# Fitting a helical minibinder to plant programmed cell death protein 5

The chemical problem at this site is that the surface changes character along its length. The target, programmed cell death protein 5 from green plants, presents a helix that begins rich in glutamate, passes through alanine, serine and glutamine, and ends with methionine and cysteine near a loop. A binder lying along it meets charged, polar and nonpolar groups in turn.

Target sequence: MADEQQRLAAMMAAQGGKGAPSQEEMEAQEEAKRSAEEQRRAMLASCMTNEARERLSRIAIVKPEKARGVENMILAAAQRGALTAKVSEERLVQLLEQVNEREGASKPKITIQRRRPNLFDDD

Starting design, a 76-residue minibinder with two helices: SDEDELTPAEKERAKRAFLRNHERRLRVERRIARRIRESAASGEISEDEAEKRLRRLRAYAAPQAGQFERFYGALN

Computed backbone of the complex, before any changes:
């Protein structure tokens, strides 16, 4: 638990406490960033229908911060076990509307309508 | 059973994407580690410095590896 924070602090101190990190270290940081984004995409693929993901990708081109906010909401709900079914294109639109209302007027609870169970391993 | 509405094919596709990304990350990590070891072998850096860099290289990957295992195993 605290070990992870100590590890992160050591990495940051090594980067900032001396000259620039080595070329290998910079490459590792870039790969970690790219890999984290791809892992995020794979997690969303397990939580969304293809149609929803395609629509979200189009929205991300025009309104990247809004798309990221919706992604964060979906991932947080999935990790809490709150998603009972994949997020469909229709549900994605509802989530986008909820984000708009939250930022512009009020902050309702996130309500993802249950039709189906949460994402679940079938072992 | 409530989460079973993802088809088995959809779950498998997501798991494969996870594995493919994980394996690519490992290949890049191994390539970087090889260059660090070659720098030590050439004398450009000390063996002690190489070990420190290898440890830090793995630390960059550790949060993602942990998240991978938690999410992949929790694909319920």
């Amino acid at each position: 638990m605290a070990d992870e924070q100590q590890r992160l602090a050591a990495m940051m101190a090594a980067q900032g406490g001396k000259g620039a990190p080595s070329q290998e270290e910079m490459e590792a940081q870039e790969e970690a960033k790219r890999s984290a984004e791809e892992q995020r995409r794979a997690m969303l693929a397990s939580c969304m229908t293809n149609e929803a993901r395609e629509r979200l990708s189009r929205i991300a081109i025009v309104k990247p911060e809004k798309a990221r906010g919706v992604e964060n909401m979906i991932l947080a709900a999935a990790q809490r076990g709150a998603l009972t079914a994949k997020v469909s294109e229709e549900r994605l639109v509802q989530l986008l509307e909820q984000v708009n209302e939250r930022e512009g007027a009020s902050k309702p609870k996130i309500t993802i309508q249950r039709r189906r169970p949460n994402l679940f391993d079938d072992d | 059973s409530d989460e079973d509405e993802l088809t088995p094919a959809e779950k498998e596709r997501a798991k494969r994407a996870f594995l493919r990304n994980h394996e690519r990350r490992l290949r890049v990590e191994r390539r970087i580690a090889r260059r660090i070891r070659e720098s030590a072998a050439s004398g450009e850096i000390s063996e002690d410095e190489a070990e420190k860099r290898l440890r830090r290289l793995r630390a960059y990957a550790a949060p993602q590896a942990g998240q991978f295992e938690r999410f992949y195993g929790a694909l319920n």

Nothing here has been tested at the bench, and both the structures and the changes in binding are computed. Each mutant is made from the best design so far and compared with it.

## The acidic patch and the binder's C-terminal end

In binder helix 2, Arg53 forms a salt bridge with the target's Glu24. For Arg53→Asn, the model expects binding to fall sharply. The mutant cannot be placed reliably on the target, so there are no new contacts to inspect. Asparagine is short and neutral, which makes the loss of the charge pair a likely cause.

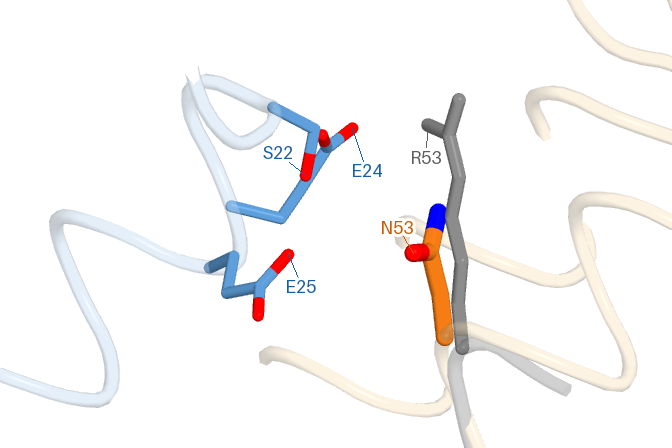
Arg53→Asn laid onto the earlier pose, with the old side chain gray, the new one orange, and target residues Ser22, Glu24 and Glu25 blue. These views use one predicted model apiece and draw its polar contacts as dashes; the text counts only contacts that most of the models share.

Asn76→Gln lengthens the binder's terminal residue, which has no lasting contact with the target. The predicted interaction is essentially unaffected. Glutamine finds no steady partner either, as is common at a chain end, and some contacts elsewhere drop out at no evident cost. Asn76 stays.

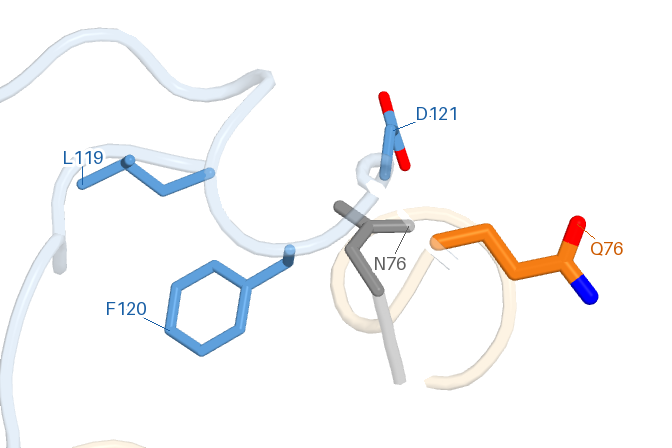
Asn76→Gln with target residues Leu119, Phe120 and Asp121.

Arg53→His puts an imidazole ring where the binder pairs with target Glu24. Incorporating it is predicted to reduce affinity greatly, and no trustworthy arrangement of the complex emerges. Histidine is shorter than arginine and mostly uncharged at neutral pH, so it probably cannot maintain the salt bridge.

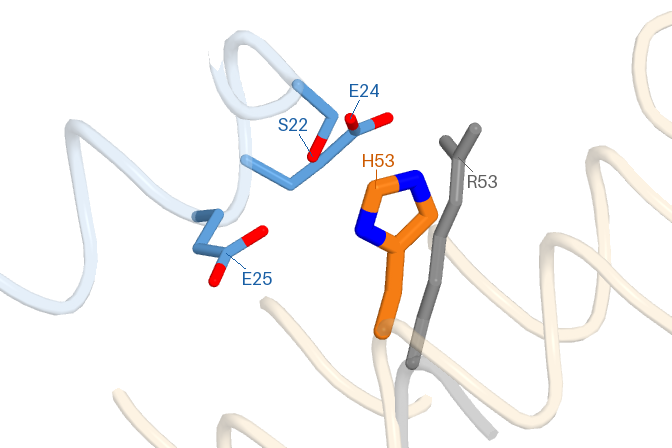
Arg53→His laid onto the earlier pose, beside target Ser22, Glu24 and Glu25.

Near the end of helix 2, the binder's Leu75 only grazes target Ser46. For Leu75→Val, the model expects binding to hold. The binder shifts, leaving valine brushing target Ala78. Binder Arg24 gains a salt bridge to target Glu31, while packing against target Lys86 and Ala42 is lost. These changes may cancel out, and leucine is retained.

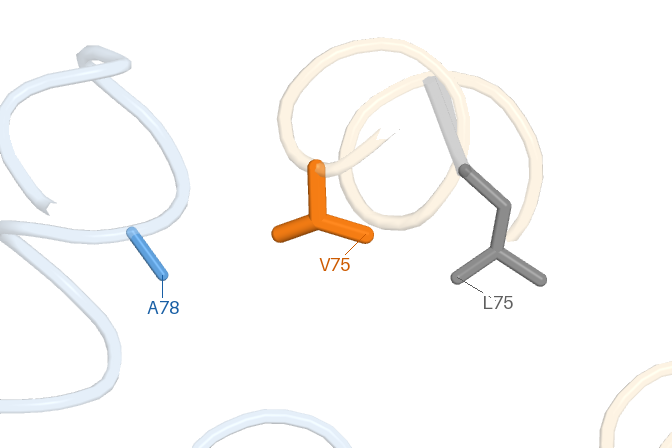
Leu75→Val near target Ala78, with the old binder laid onto the new pose.

## The middle of the target helix

Gln64→Val replaces a helix 2 residue that hydrogen-bonds to target Ser35 and rests against Ser35 and Ala36. The computed interaction benefits greatly. Valine still touches both residues, adds target Ala32, and hydrogen-bonds through its backbone to target Gln39. Further along, binder Arg70 and Phe71 pick up target Gln79 and Gln39, respectively.

Alanines offer a shallow surface of methyl groups. A compact nonpolar side chain probably covers it well, without the cost of stripping water from an amide. Val64 is carried forward.

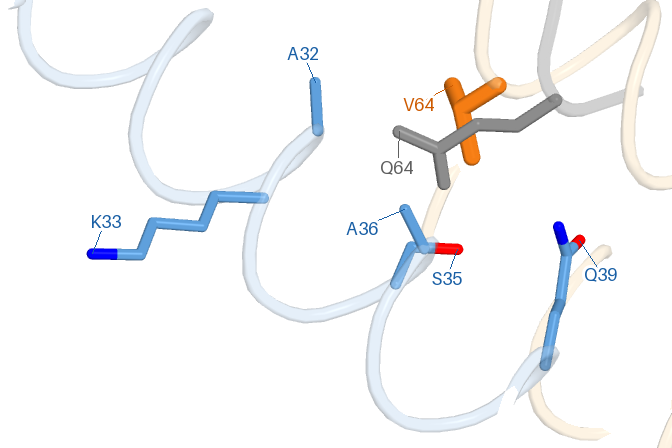
Gln64→Val with target Ala32, Ser35, Ala36 and Gln39.

On helix 1, Asn21→Trp changes a residue that hydrogen-bonds to target Arg34 and Ser35, including the serine's backbone, and lies against Ser35 and Glu38. Incorporating tryptophan is expected to reduce affinity severely. No dependable bound structure results. The indole is plausibly too large for this spot, and it cannot both donate and accept hydrogen bonds as the amide does.

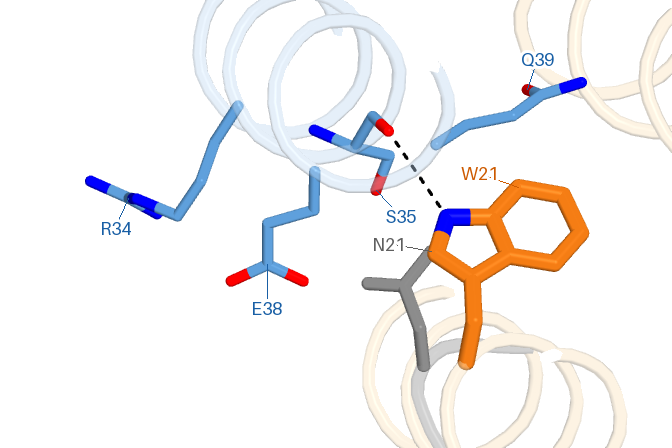
Asn21→Trp with target Arg34, Ser35, Glu38 and Gln39.

About a turn earlier, the binder's Phe18 covers target Gln39, Ala42 and Met43. For Phe18→Leu, the model expects binding to rise. Leucine keeps Gln39 and Ala42 but releases Met43, which binder Leu75 now touches, and binder Arg53 gains contact with target Ser22. The smaller side chain may let both helices settle more comfortably. Leu18 joins Val64 in the best design so far.

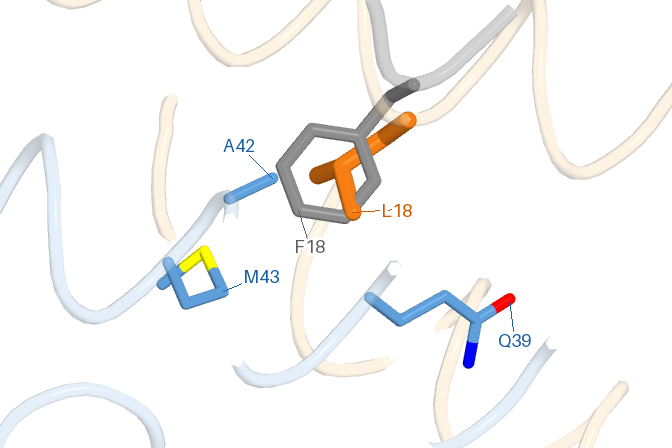
Phe18→Leu with target Gln39, Ala42 and Met43.

## Along the glutamate-rich stretch

Ile32→Tyr alters a helix 1 residue nestled against target Glu24, Glu27 and Ala28. The modelled interaction suffers badly. Tyrosine instead meets Glu25, Ala28 and Gln29, and the binder moves, with its Asn21 losing hydrogen bonds to target Arg34 and Ser35. Making room for the ring seems to disturb the alignment of the helices.

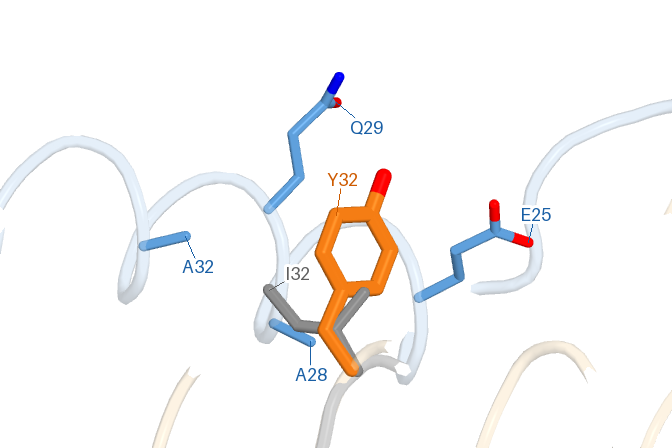
Ile32→Tyr with target Glu25, Ala28, Gln29 and Ala32, the old binder laid onto the new pose.

On helix 2, Tyr60 hydrogen-bonds to target Glu25 and lies across Glu25, Ala28 and Gln29. Incorporating Tyr60→Ile is predicted to leave affinity about the same. Isoleucine touches the same residues without the hydrogen bond, suggesting that covering this surface matters more than the hydroxyl does. Tyr60 remains.

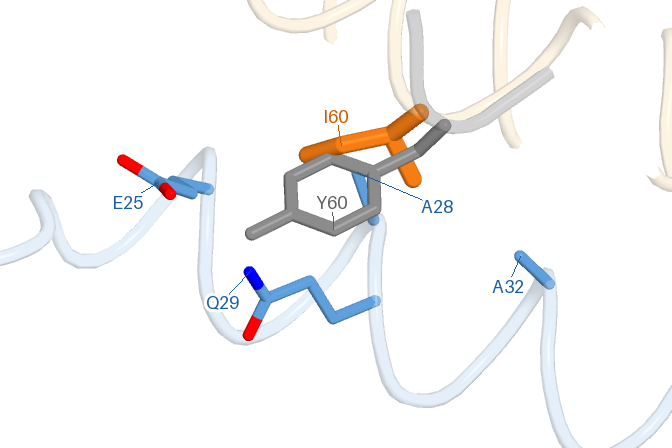
Tyr60→Ile with target Glu25, Ala28, Gln29 and Ala32.

The binder's Arg53 now touches target Ser22 as well as pairing with Glu24. For Arg53→Tyr, the model expects binding to drop steeply, and the binder's placement becomes uncertain. Tyrosine is large but neutral. Taken with asparagine and histidine, it suggests that this position needs a positive charge with a long reach.

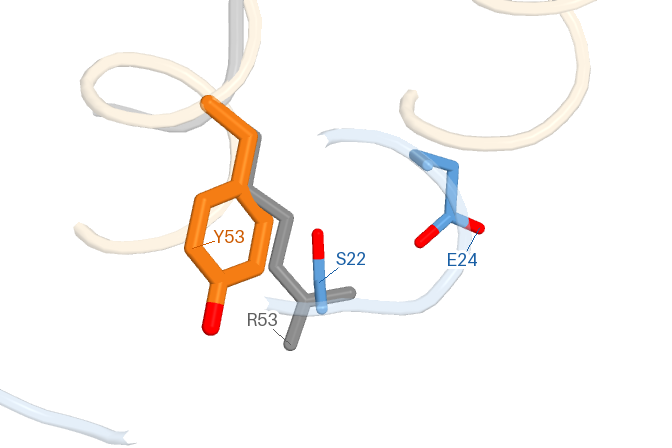
Arg53→Tyr laid onto the earlier pose, beside target Ser22 and Glu24.

Ile36→Thr puts a smaller, polar residue where helix 1 leans on target Glu24. The predicted interaction suffers heavily. Threonine makes no lasting contact, and the binder shifts. New salt bridges form with the acidic stretch, but binder Asp4 and Glu10 lose their links to target Lys86. Glutamate has nonpolar carbons beneath its charge, and isoleucine may steady the binder by resting on them.

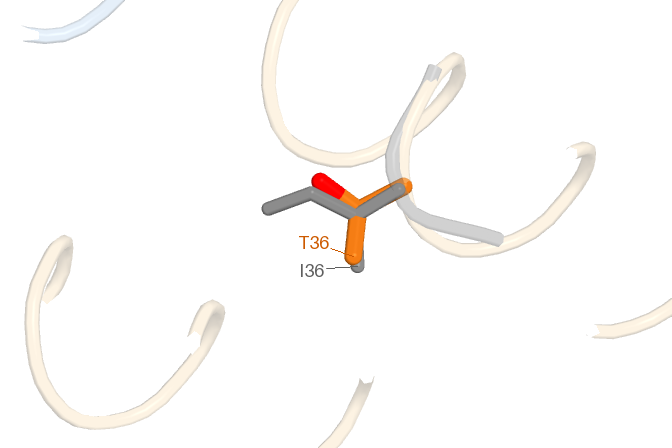
Ile36→Thr with the old binder laid onto the new pose and no target residue near enough to draw.

Also on helix 1, Val28 sits against target Glu31. Incorporating Val28→Asp is expected to reduce affinity. Aspartate keeps the contact but brings its negative charge close to the glutamate's, so repulsion is the likely explanation. Binder Asn21 also loses its hydrogen bond to target Arg34.

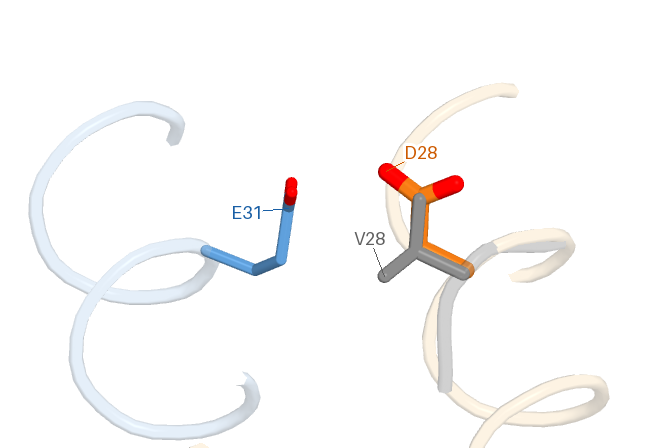
Val28→Asp with target Glu31.

Ile32→Arg introduces a positive charge where the binder's isoleucine meets target Glu24, Glu27 and Ala28. Here the model expects binding to fall a long way. Arginine keeps Glu27 and Ala28, loses Glu24 and forms no salt bridge, while binder Asn21 and Val28 also lose contacts. As with tyrosine, a longer side chain seems unable to reproduce isoleucine's fit, however suitable the charge looks.

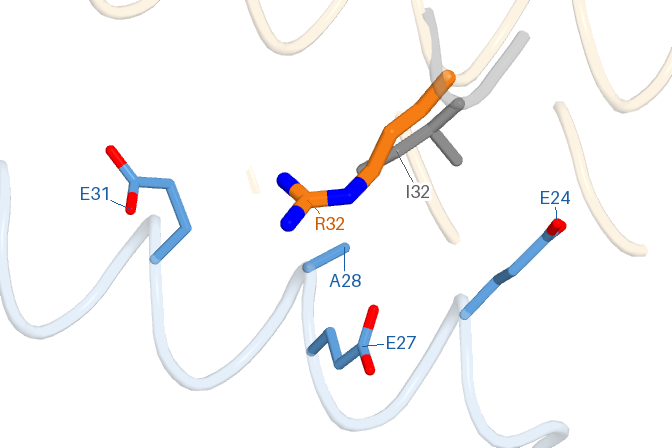
Ile32→Arg with target Glu24, Glu27, Ala28 and Glu31.

## Around target Met43 and the nearby loop

Ala74→Trp enlarges a helix 2 residue that only skims target Ala78 and Gln79. The computed interaction suffers. Tryptophan does reach target Met43, Cys47 and Ala78, all reasonable partners for an indole, so the contacts do not explain the decline.

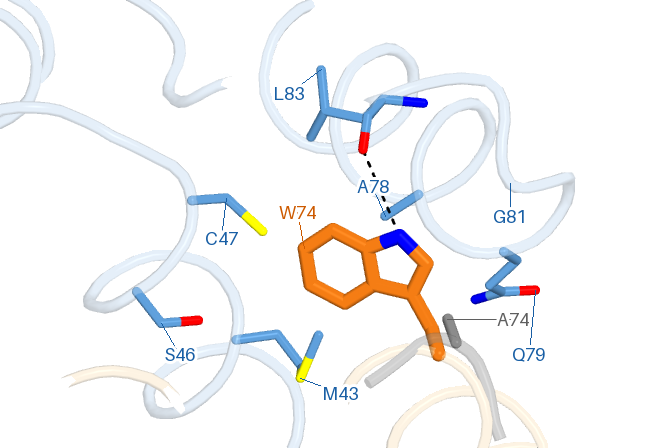
Ala74→Trp with target residues including Met43, Cys47, Ala78 and Gln79.

The binder's Phe68 makes only glancing contact with target Gln39. Incorporating Phe68→Pro is predicted to cut affinity sharply. Proline has no steady target contact, and hydrogen bonds from binder Arg25 to target Ser35 and from binder Tyr60 to target Glu25 disappear, though other polar contacts form. Lacking a backbone NH, proline probably distorts helix 2, and losing the ring may also loosen the binder's own packing.

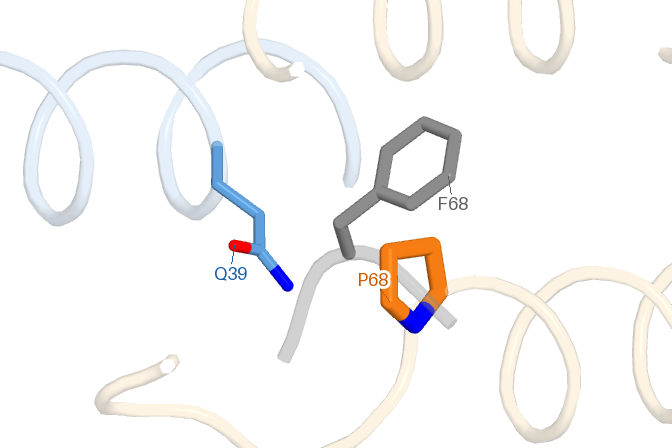
Phe68→Pro with target Gln39.

In the binder's N-terminal loop, Leu6 rests on target Lys86. For Leu6→Ile, the model expects binding to rise. Isoleucine touches target Cys47, Leu83, Thr84, Ala85 and Lys86, and its backbone hydrogen-bonds to that of Thr84. Binder Phe71 also gains target Arg40. Side chains branched near the backbone favor an extended conformation, which may help the two loops lie together. Ile6 is kept.

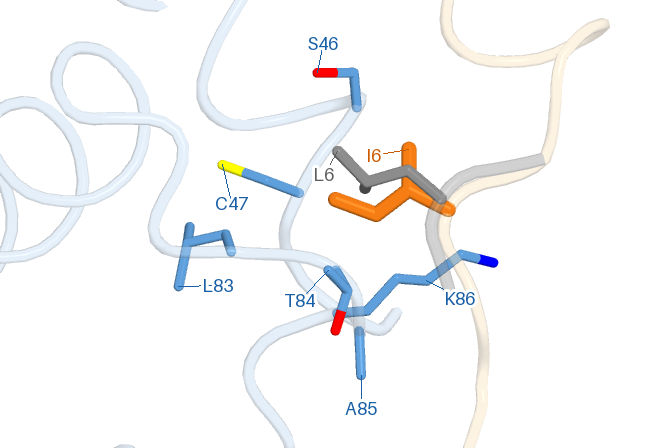
Leu6→Ile with target Ser46, Cys47 and Leu83 through Lys86, the old binder laid onto the new pose.

## What the target wants from a binder

The best design overall carries Leu6→Ile + Phe18→Leu + Gln64→Val. It is predicted to bind far better than the starting design, and its interface is modelled with confidence.

Final sequence: SDEDEITPAEKERAKRALLRNHERRLRVERRIARRIRESAASGEISEDEAEKRLRRLRAYAAPVAGQFERFYGALN

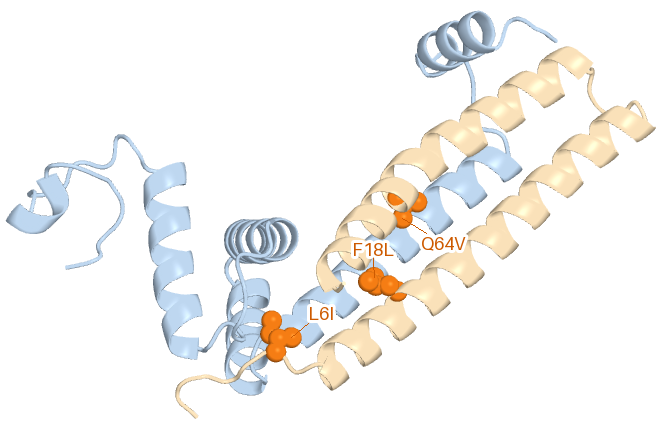
The whole final complex, with the target pale blue, the binder pale orange, and binder Ile6, Leu18 and Val64 as orange spheres.

The predictions favor compact aliphatic side chains at several points on the binder. Val64 over the target's central alanines gives the largest gain, supported by Leu18 beside target Ala42 and Ile6 along the target loop. Even the acidic stretch appears to suit nonpolar packing, from binder Val28, Ile32 and Ile36. Among the polar positions tested, the binder does best with Arg53, long and positive opposite target Glu24, and Asn21, a small amide hydrogen-bonding to target Arg34 and Ser35. Binder positions 60, 75 and 76 tolerate the substitutions tried.

The same predictions argue against removing the charge at binder position 53, adding bulk at 21, 32 or 74, or making 36 small and polar. They also disfavor an acid facing target Glu31 and a proline within helix 2.